The target was the copper-exporting P-type ATPase A from Bacteroidota, of which this sequence may be a single domain: MKIKYLISIITLLTLSCTLQAQQSEIQDKKNKSETIIIQTNGHCETCKNKIENELAFEKGIKDVVYDLSTSKVKVVYNPKKTNPDQIRRFIAKLGYDADDIKANNNHQTECKKNK
The starting binder was a nanobody, with residues numbered sequentially along the chain: EVQLLESGGGLVQAGDSLRLSCAASGRTYSILAMGWFRQAPGKEREFVAAIDSFNDKLYYADSVKGRFTISRDNAKNTVYLQMNSLKPEDTAIYYCAAAVATVEVDPLNENDYNYWGQGTQVTVSS

Backbone model:
């Protein structure tokens, strides 16, 4: 293989490795995530849907999963855009207790006791 | 930010039962999983049992299935390990561990746990 082809192959290989490393670093910064579990007092499917649907559109929220059996919500978020206290306060504005933060209003009208 | 306090260890005879407790304090709302690990003399630390803090799913090592039960009291932020039918090979230091503020947790992988108790000795004589 002539020196010109060898240099060209080495340059292409090093550029590809540099781009992959740089893309990985950028992806890590963009995808920085933390997870928190918040205890709520919602007990019905309506509560699950409201919390999941409303919280999912808040700044910095990447994923929301609500577990009906424990009344907990698992939230994946970007800590540079939001924080646990902001997430809890938003849930409280929706009408649900969020850990030690009490609801701003009562969600009972949305979630009738099922007997 | 999370503190773990184990209790309940001791010396027992083979076939006896023992209940370990692990009380969590601090930022307990950030705990994604809690687990028990053990280390016998001259051996590497090994997984025993864990509970997922979100959905309460339980995990057990094959060596303890059917004999040990992990449970949680959410009001007290406390996890228990009920150990029945104890054998001399269960002799170890038992560690409570918590996984906090990670994206996803493999409850079986000790490297995903970033808070650890000091350990409590369980000795099972024949």
All structures and binding effects reported here were predicted by computation; none was measured.

The first variant carried two neighboring CDR2 mutations, S53F and F54L. Put simply, the pair was predicted to make the binder stick to the target far less tightly, and the starting design remained the incumbent. In that design, the backbone of S53 hydrogen-bonded to target K72. F54 lay across target I37, V65, Y66, D67, K72, V73 and K74, and its backbone hydrogen-bonded to T70. The model gave no dependable placement for the variant, so its new contacts are unknown. One possible reason is that a bulky ring at position 53 crowded the loop, but the two mutations were not separated.

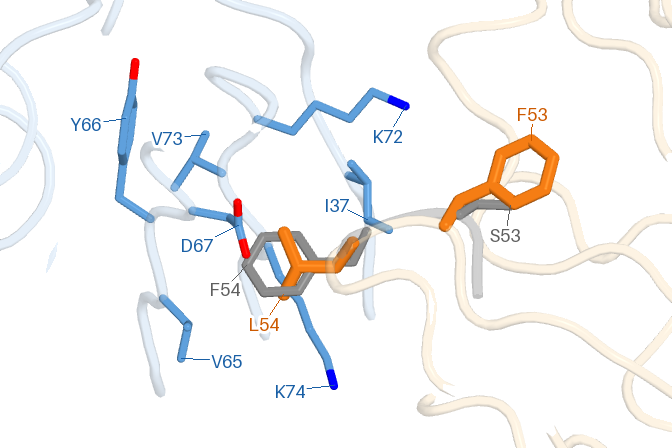
Close-up of S53F and F54L, with the old side chains in gray, the new ones in orange and target residues including I37, D67, K72 and K74 in blue. Dashes in these pictures mark polar contacts in a single prediction; a bond that most other predictions lack is treated as absent in the text.

L32F, in CDR1, was evaluated for its effect on binding to the target, and the predicted call was strongly unfavorable. The incumbent stayed in place. L32 had rested against target T35 and I37, two strand residues. No reliable pose emerged for F32. Phenylalanine is also nonpolar but larger, so the loss may reflect a lack of room for the ring.

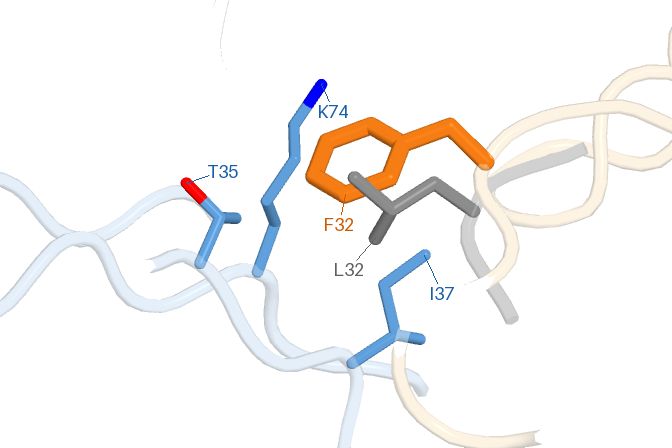
Close-up of L32F beside target residues T35, I37 and K74.

Introducing T102H into CDR3 was predicted to leave the binder's affinity for the target about the same, and the incumbent was retained. The backbone of T102 hydrogen-bonded to target T35, and H102 kept that bond. The histidine side chain also touched target S33 and hydrogen-bonded to its backbone. These added polar contacts brought no predicted gain, and the contacts alone do not show why.

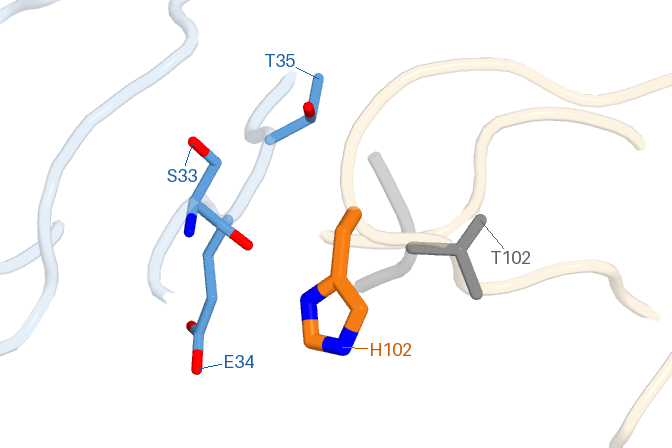
Close-up of T102H beside target residues S33, E34 and T35.

Carrying L32N in CDR1 and V103A in CDR3, the binder was, in relation to the incumbent, predicted to be severely impaired in binding, and the pair was dropped. L32 had touched target T35 and I37, while V103 had rested on S33 and used its backbone to hydrogen-bond to T35. The variant's pose could not be trusted, so the fate of these contacts is unclear. Asparagine is polar and would be a poor substitute for leucine beside I37, which may have contributed. The share due to V103A is unknown.

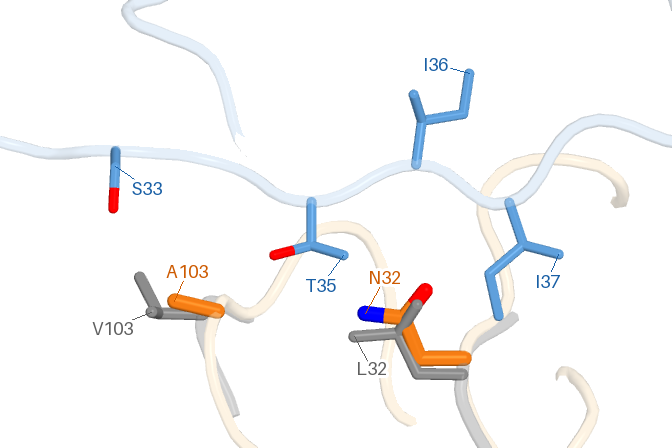
Close-up of L32N and V103A beside target residues S33, T35, I36 and I37.

The next variant combined L32H in CDR1 with N55L in CDR2. Put simply, these mutations were predicted to make the binder stick to the target much less tightly, and the incumbent was unchanged. N55 had only marginal contact with target D67 and T70, whereas L32 sat against T35 and I37. Again, no trustworthy pose was obtained. Histidine's polarity may have suited the I37 side of the site poorly, though the leucine at position 55 could also have done harm.

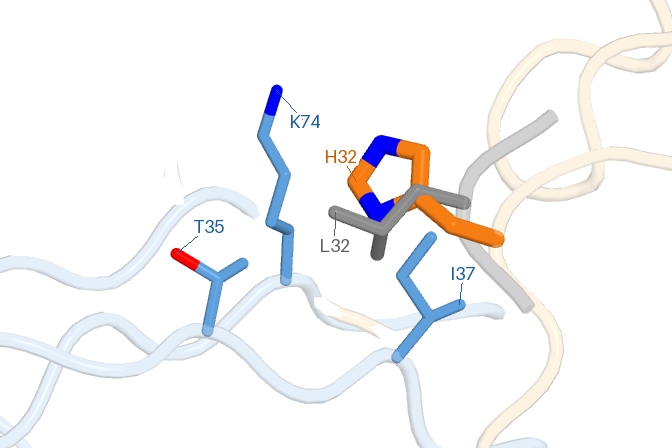
Close-up of L32H beside target residues T35, I37 and K74.

L32V in CDR1 and F54G in CDR2 were evaluated together for their effect on binding to the target, and the predicted call was strongly unfavorable. Neither was carried forward. Valine stays nonpolar but is shorter than leucine at the T35 and I37 contact. Glycine removes the whole side chain that had covered target residues from I37 to K74. The loss of that nonpolar surface is a plausible cause, but the model did not settle on a pose and the pair leaves the blame undivided.

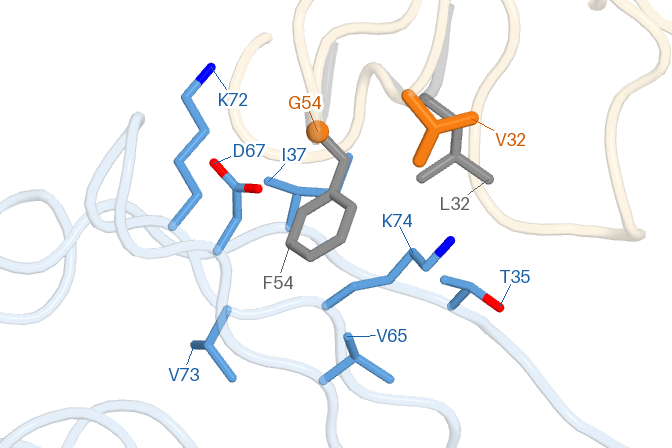
Close-up of L32V and F54G, laid onto the earlier design's pose, near target residues T35, I37, D67, K72 and K74.

Introducing L32I in CDR1 and F54L in CDR2 was predicted to lower the binder's affinity for the target by a large margin, so the incumbent was kept. Both replacements are nonpolar, and isoleucine is the same size as leucine. Where the new side chains would rest, beside T35 and I37 for position 32 and over the D67 to K74 region for position 54, could not be established. The result hints that nonpolar character alone was not enough at these positions, without showing which change mattered more.

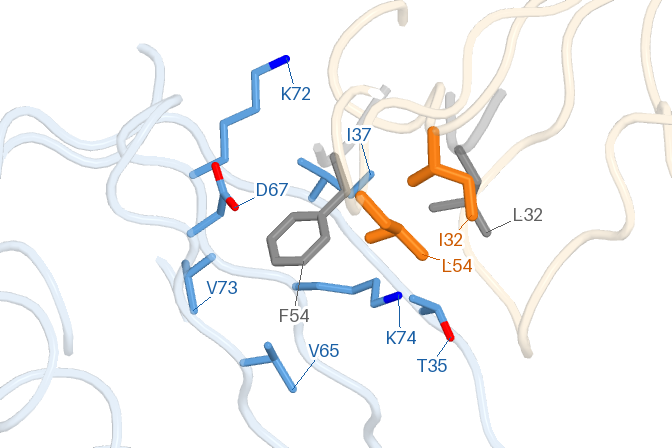
Close-up of L32I and F54L, laid onto the earlier design's pose, near target residues T35, I37, V65, K72 and K74.

Carrying N55T in CDR2, the binder was, in relation to the incumbent, predicted to be improved in binding, and this variant became the new incumbent. N55 had been at the edge of contact with target D67 and T70; T55 was equally marginal, grazing D67, S69 and T70. Elsewhere, the backbone hydrogen bond from T102 to target T35 was no longer present. The listed contacts therefore do not explain the gain.

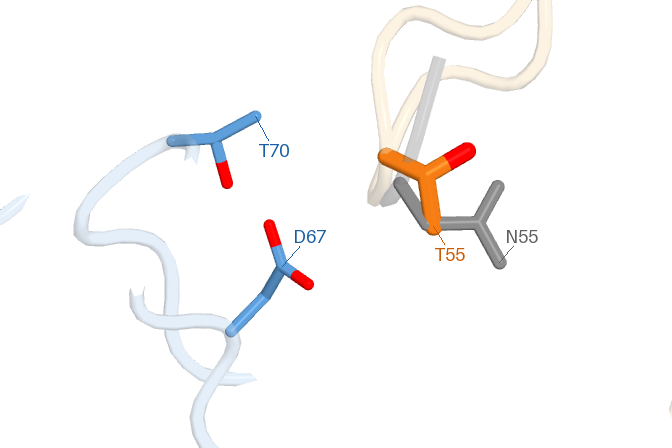
Close-up of N55T beside target residues D67 and T70.

F54D was then tried in CDR2 on the T55 background. Put simply, it was predicted to make the binder stick to the target far less tightly, and the incumbent held. F54 still covered I37, V65, Y66, D67, K72, V73 and K74 in the incumbent, with its backbone hydrogen-bonded to T70. The model could not place D54 reliably. Aspartate is small and charged, so it probably could not replace the nonpolar contact, even with target lysines nearby.

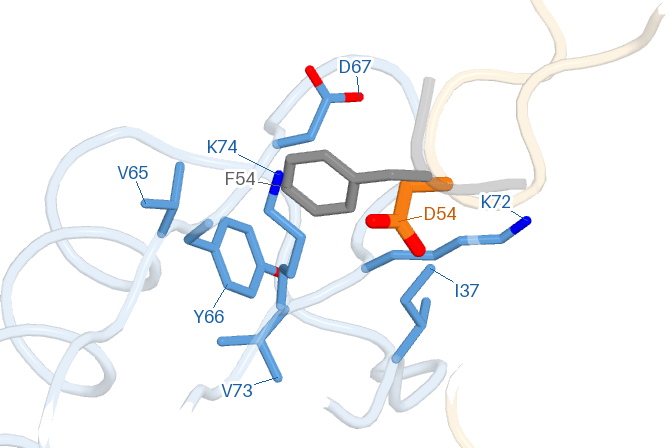
Close-up of F54D, laid onto the earlier design's pose, near target residues I37, D67, K72 and K74.

F54H, at the same CDR2 position, was evaluated for its effect on binding to the target, and the predicted call was again strongly unfavorable. The incumbent was retained. Histidine keeps an aromatic ring but is smaller and more polar than phenylalanine. That suggests a ring by itself did not meet the need of this surface, which includes I37, V65 and V73, although no dependable pose was available to show the new contacts.

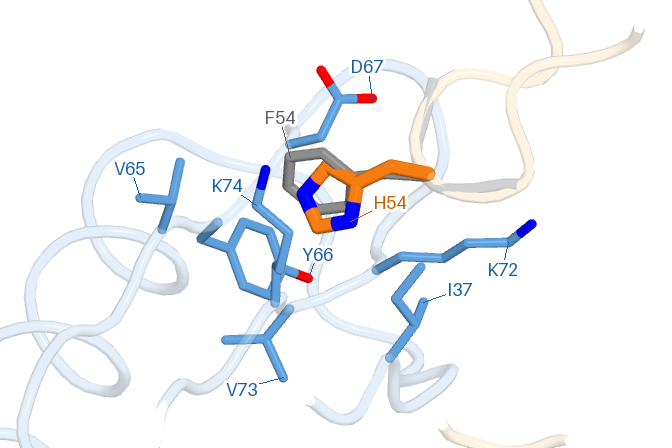
Close-up of F54H, laid onto the earlier design's pose, near target residues I37, V65, K72 and V73.

Introducing Y29L into CDR1 was predicted to lower the binder's affinity for the target, though less drastically than the changes at position 54, and it was not kept. The Y29 side chain had rested on target I36 and on P84 in a helix, while its backbone hydrogen-bonded with that of I37. L29 preserved the backbone bond but lost both side-chain contacts. The T102 backbone bond to T35 returned without offsetting the loss. Leucine's smaller side chain, lacking the aromatic ring, is a likely reason.

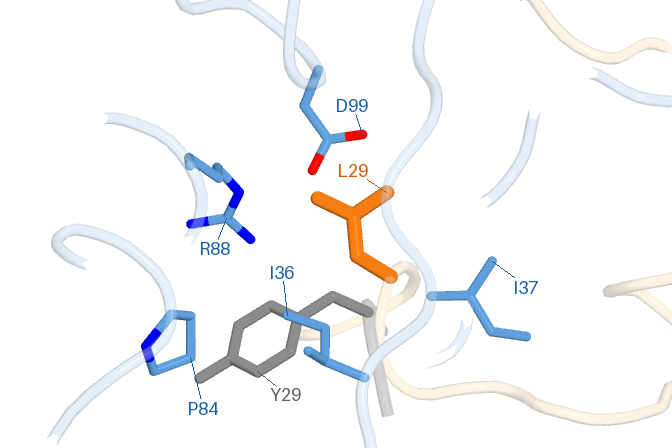
Close-up of Y29L beside target residues I36, I37 and P84.

Carrying S30H in CDR1 and F54N in CDR2, the binder was, in relation to the incumbent, predicted to be severely impaired in binding, and both mutations were discarded. The S30 side chain had hydrogen-bonded to the backbone of target T35, and F54 had covered the region from I37 to K74. Asparagine is small and polar, so it likely could not supply F54's nonpolar contact. The contribution of S30H cannot be told apart, and the variant's pose was unreliable.

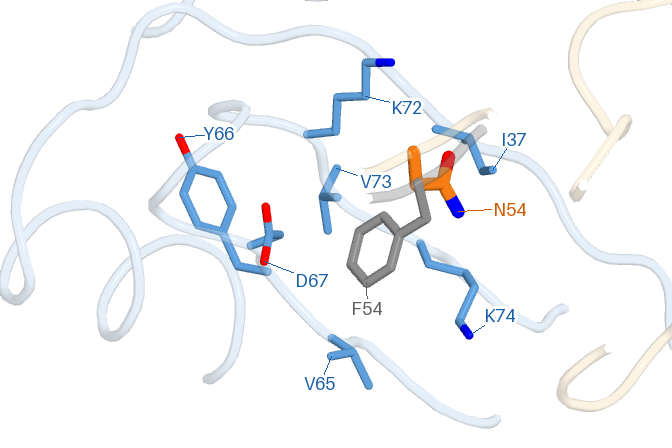
Close-up of F54N, laid onto the earlier design's pose, near target residues I37, V65, D67, K72 and V73.

The next variant paired S53G with F54L, both in CDR2. Put simply, it was predicted to make the binder stick to the target more tightly, and it became the incumbent. G53 kept the backbone hydrogen bond to target K72. L54 gave up contact with I37, V65 and Y66 but still rested on D67, K72, V73 and K74, and its backbone stayed bonded to T70. T55 now sat against D67. Two smaller side chains may have let the loop settle differently, but this variant does not divide the credit between them.

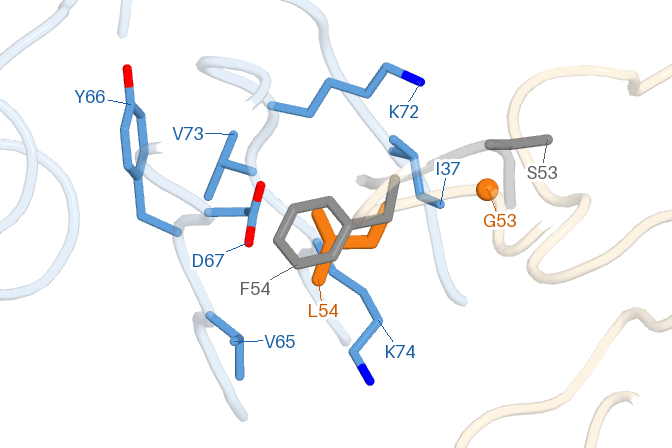
Close-up of S53G and F54L beside target residues I37, D67, K72, V73 and K74.

D56S, also in CDR2, was evaluated for its effect on binding to the target, and the predicted call was strongly unfavorable. The incumbent was kept. D56 had rested on target T70 and formed a salt bridge with K72. S56 merely grazed T70 and, being uncharged, could not form the salt bridge. L54 gained contact with I37, but this did not compensate. Loss of the charge pairing is the likeliest reason.

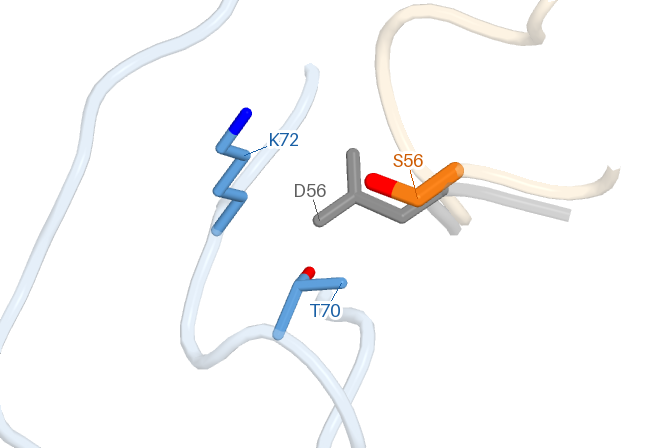
Close-up of D56S beside target residues T70 and K72.

Introducing L54F, which put phenylalanine back next to G53, was predicted to lower the binder's affinity for the target by a large margin, so L54 stayed. F54 regained I37, V65 and Y66, kept D67, K72, V73 and K74, and retained its backbone bond to T70. The only listed loss was T55's contact with D67. More contact thus came with a much poorer prediction, and the contacts do not explain why.

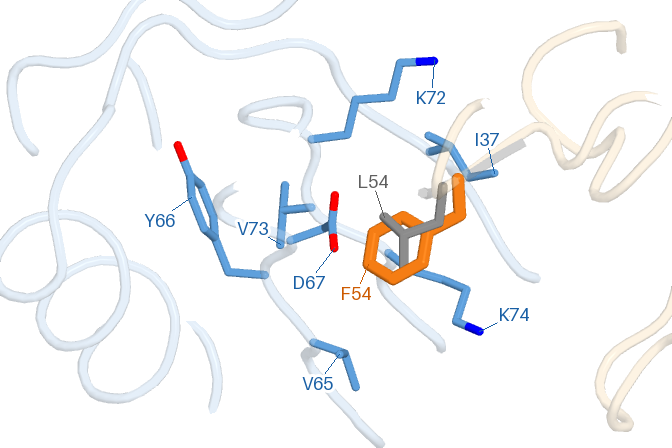
Close-up of L54F beside target residues I37, V65, Y66, D67 and K74.

Carrying L54I in CDR2 and A101S in CDR3, the binder was, in relation to the incumbent, predicted to be severely impaired in binding, and the incumbent stood. L54 had touched D67, K72, V73 and K74, and the backbone of A101 had hydrogen-bonded to target T35. Isoleucine matches leucine in size but branches differently, which may have mattered at position 54. With no reliable pose and two mutations, the cause remains open.

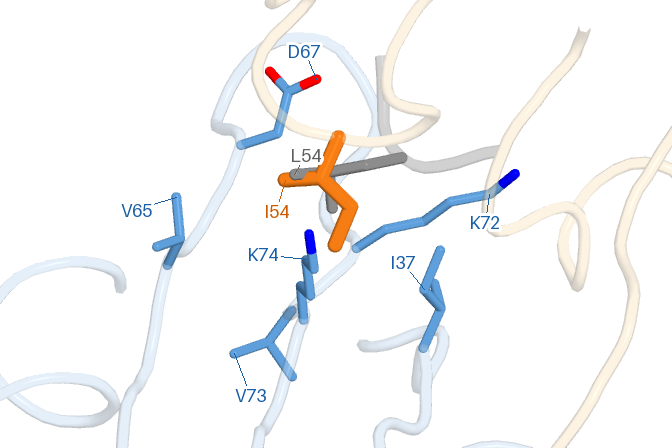
Close-up of L54I beside target residues I37, D67, K72, V73 and K74.

Another variant joined L54F in CDR2 to A101G in CDR3. Put simply, the pair was predicted to make the binder stick to the target much less tightly, and it was rejected. F54 again spread over I37, V65, Y66, D67, K72, V73 and K74, while T55 lost D67. G101 had no steady contact with the target, so the backbone bond from position 101 to T35 was gone. L54F had already been strongly unfavorable alone; any added effect of A101G is unresolved.

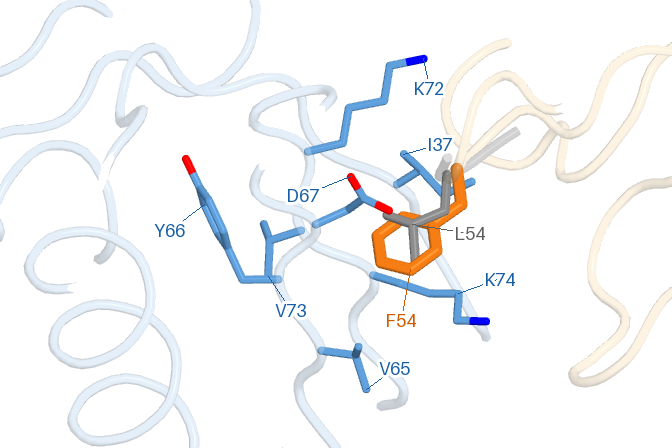
Close-up of L54F beside target residues I37, V65, Y66, K72 and K74.

The overall best design was the incumbent carrying S53G, F54L and N55T, predicted to bind far better than the starting nanobody: EVQLLESGGGLVQAGDSLRLSCAASGRTYSILAMGWFRQAPGKEREFVAAIDGLTDKLYYADSVKGRFTISRDNAKNTVYLQMNSLKPEDTAIYYCAAAVATVEVDPLNENDYNYWGQGTQVTVSS

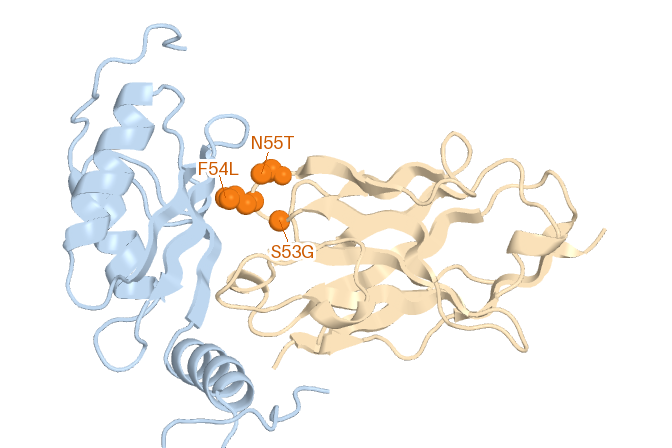
The whole final complex, with the target in pale blue, the binder in pale orange and the side chains that differ from the start as orange spheres.

For this target, the predictions favored a binder whose CDR2 loop covers D67, T70 and the K72 to K74 strand. Position 54 needed a nonpolar side chain matched to its neighbor: phenylalanine served beside S53, but leucine was much preferred beside G53. Aspartate and histidine were poor there, and glycine, asparagine and isoleucine failed only in combinations. At position 53, glycine worked with L54, while phenylalanine appeared in an unfavorable pair. Threonine was favored over asparagine at position 55, and an acid at position 56 to pair with K72.

In CDR1, position 32 favored leucine against I37; phenylalanine was poor alone, and asparagine, histidine, valine and isoleucine were seen only in unfavorable pairs. Tyrosine at position 29 suited I36 and P84 better than leucine did. In the final model, R27 also formed a salt bridge with E34, and the S30 side chain hydrogen-bonded to the backbone of T35, though neither was tested alone. CDR3 lay along S33 to T35, where position 102 tolerated histidine and the backbone of A101 reached T35. R72 sat near K72 with like charge, a possible weakness left untested. The predictions advised against polar replacements at positions 32 and 54, against losing the acid at 56, and against judging a mutation by contact area alone.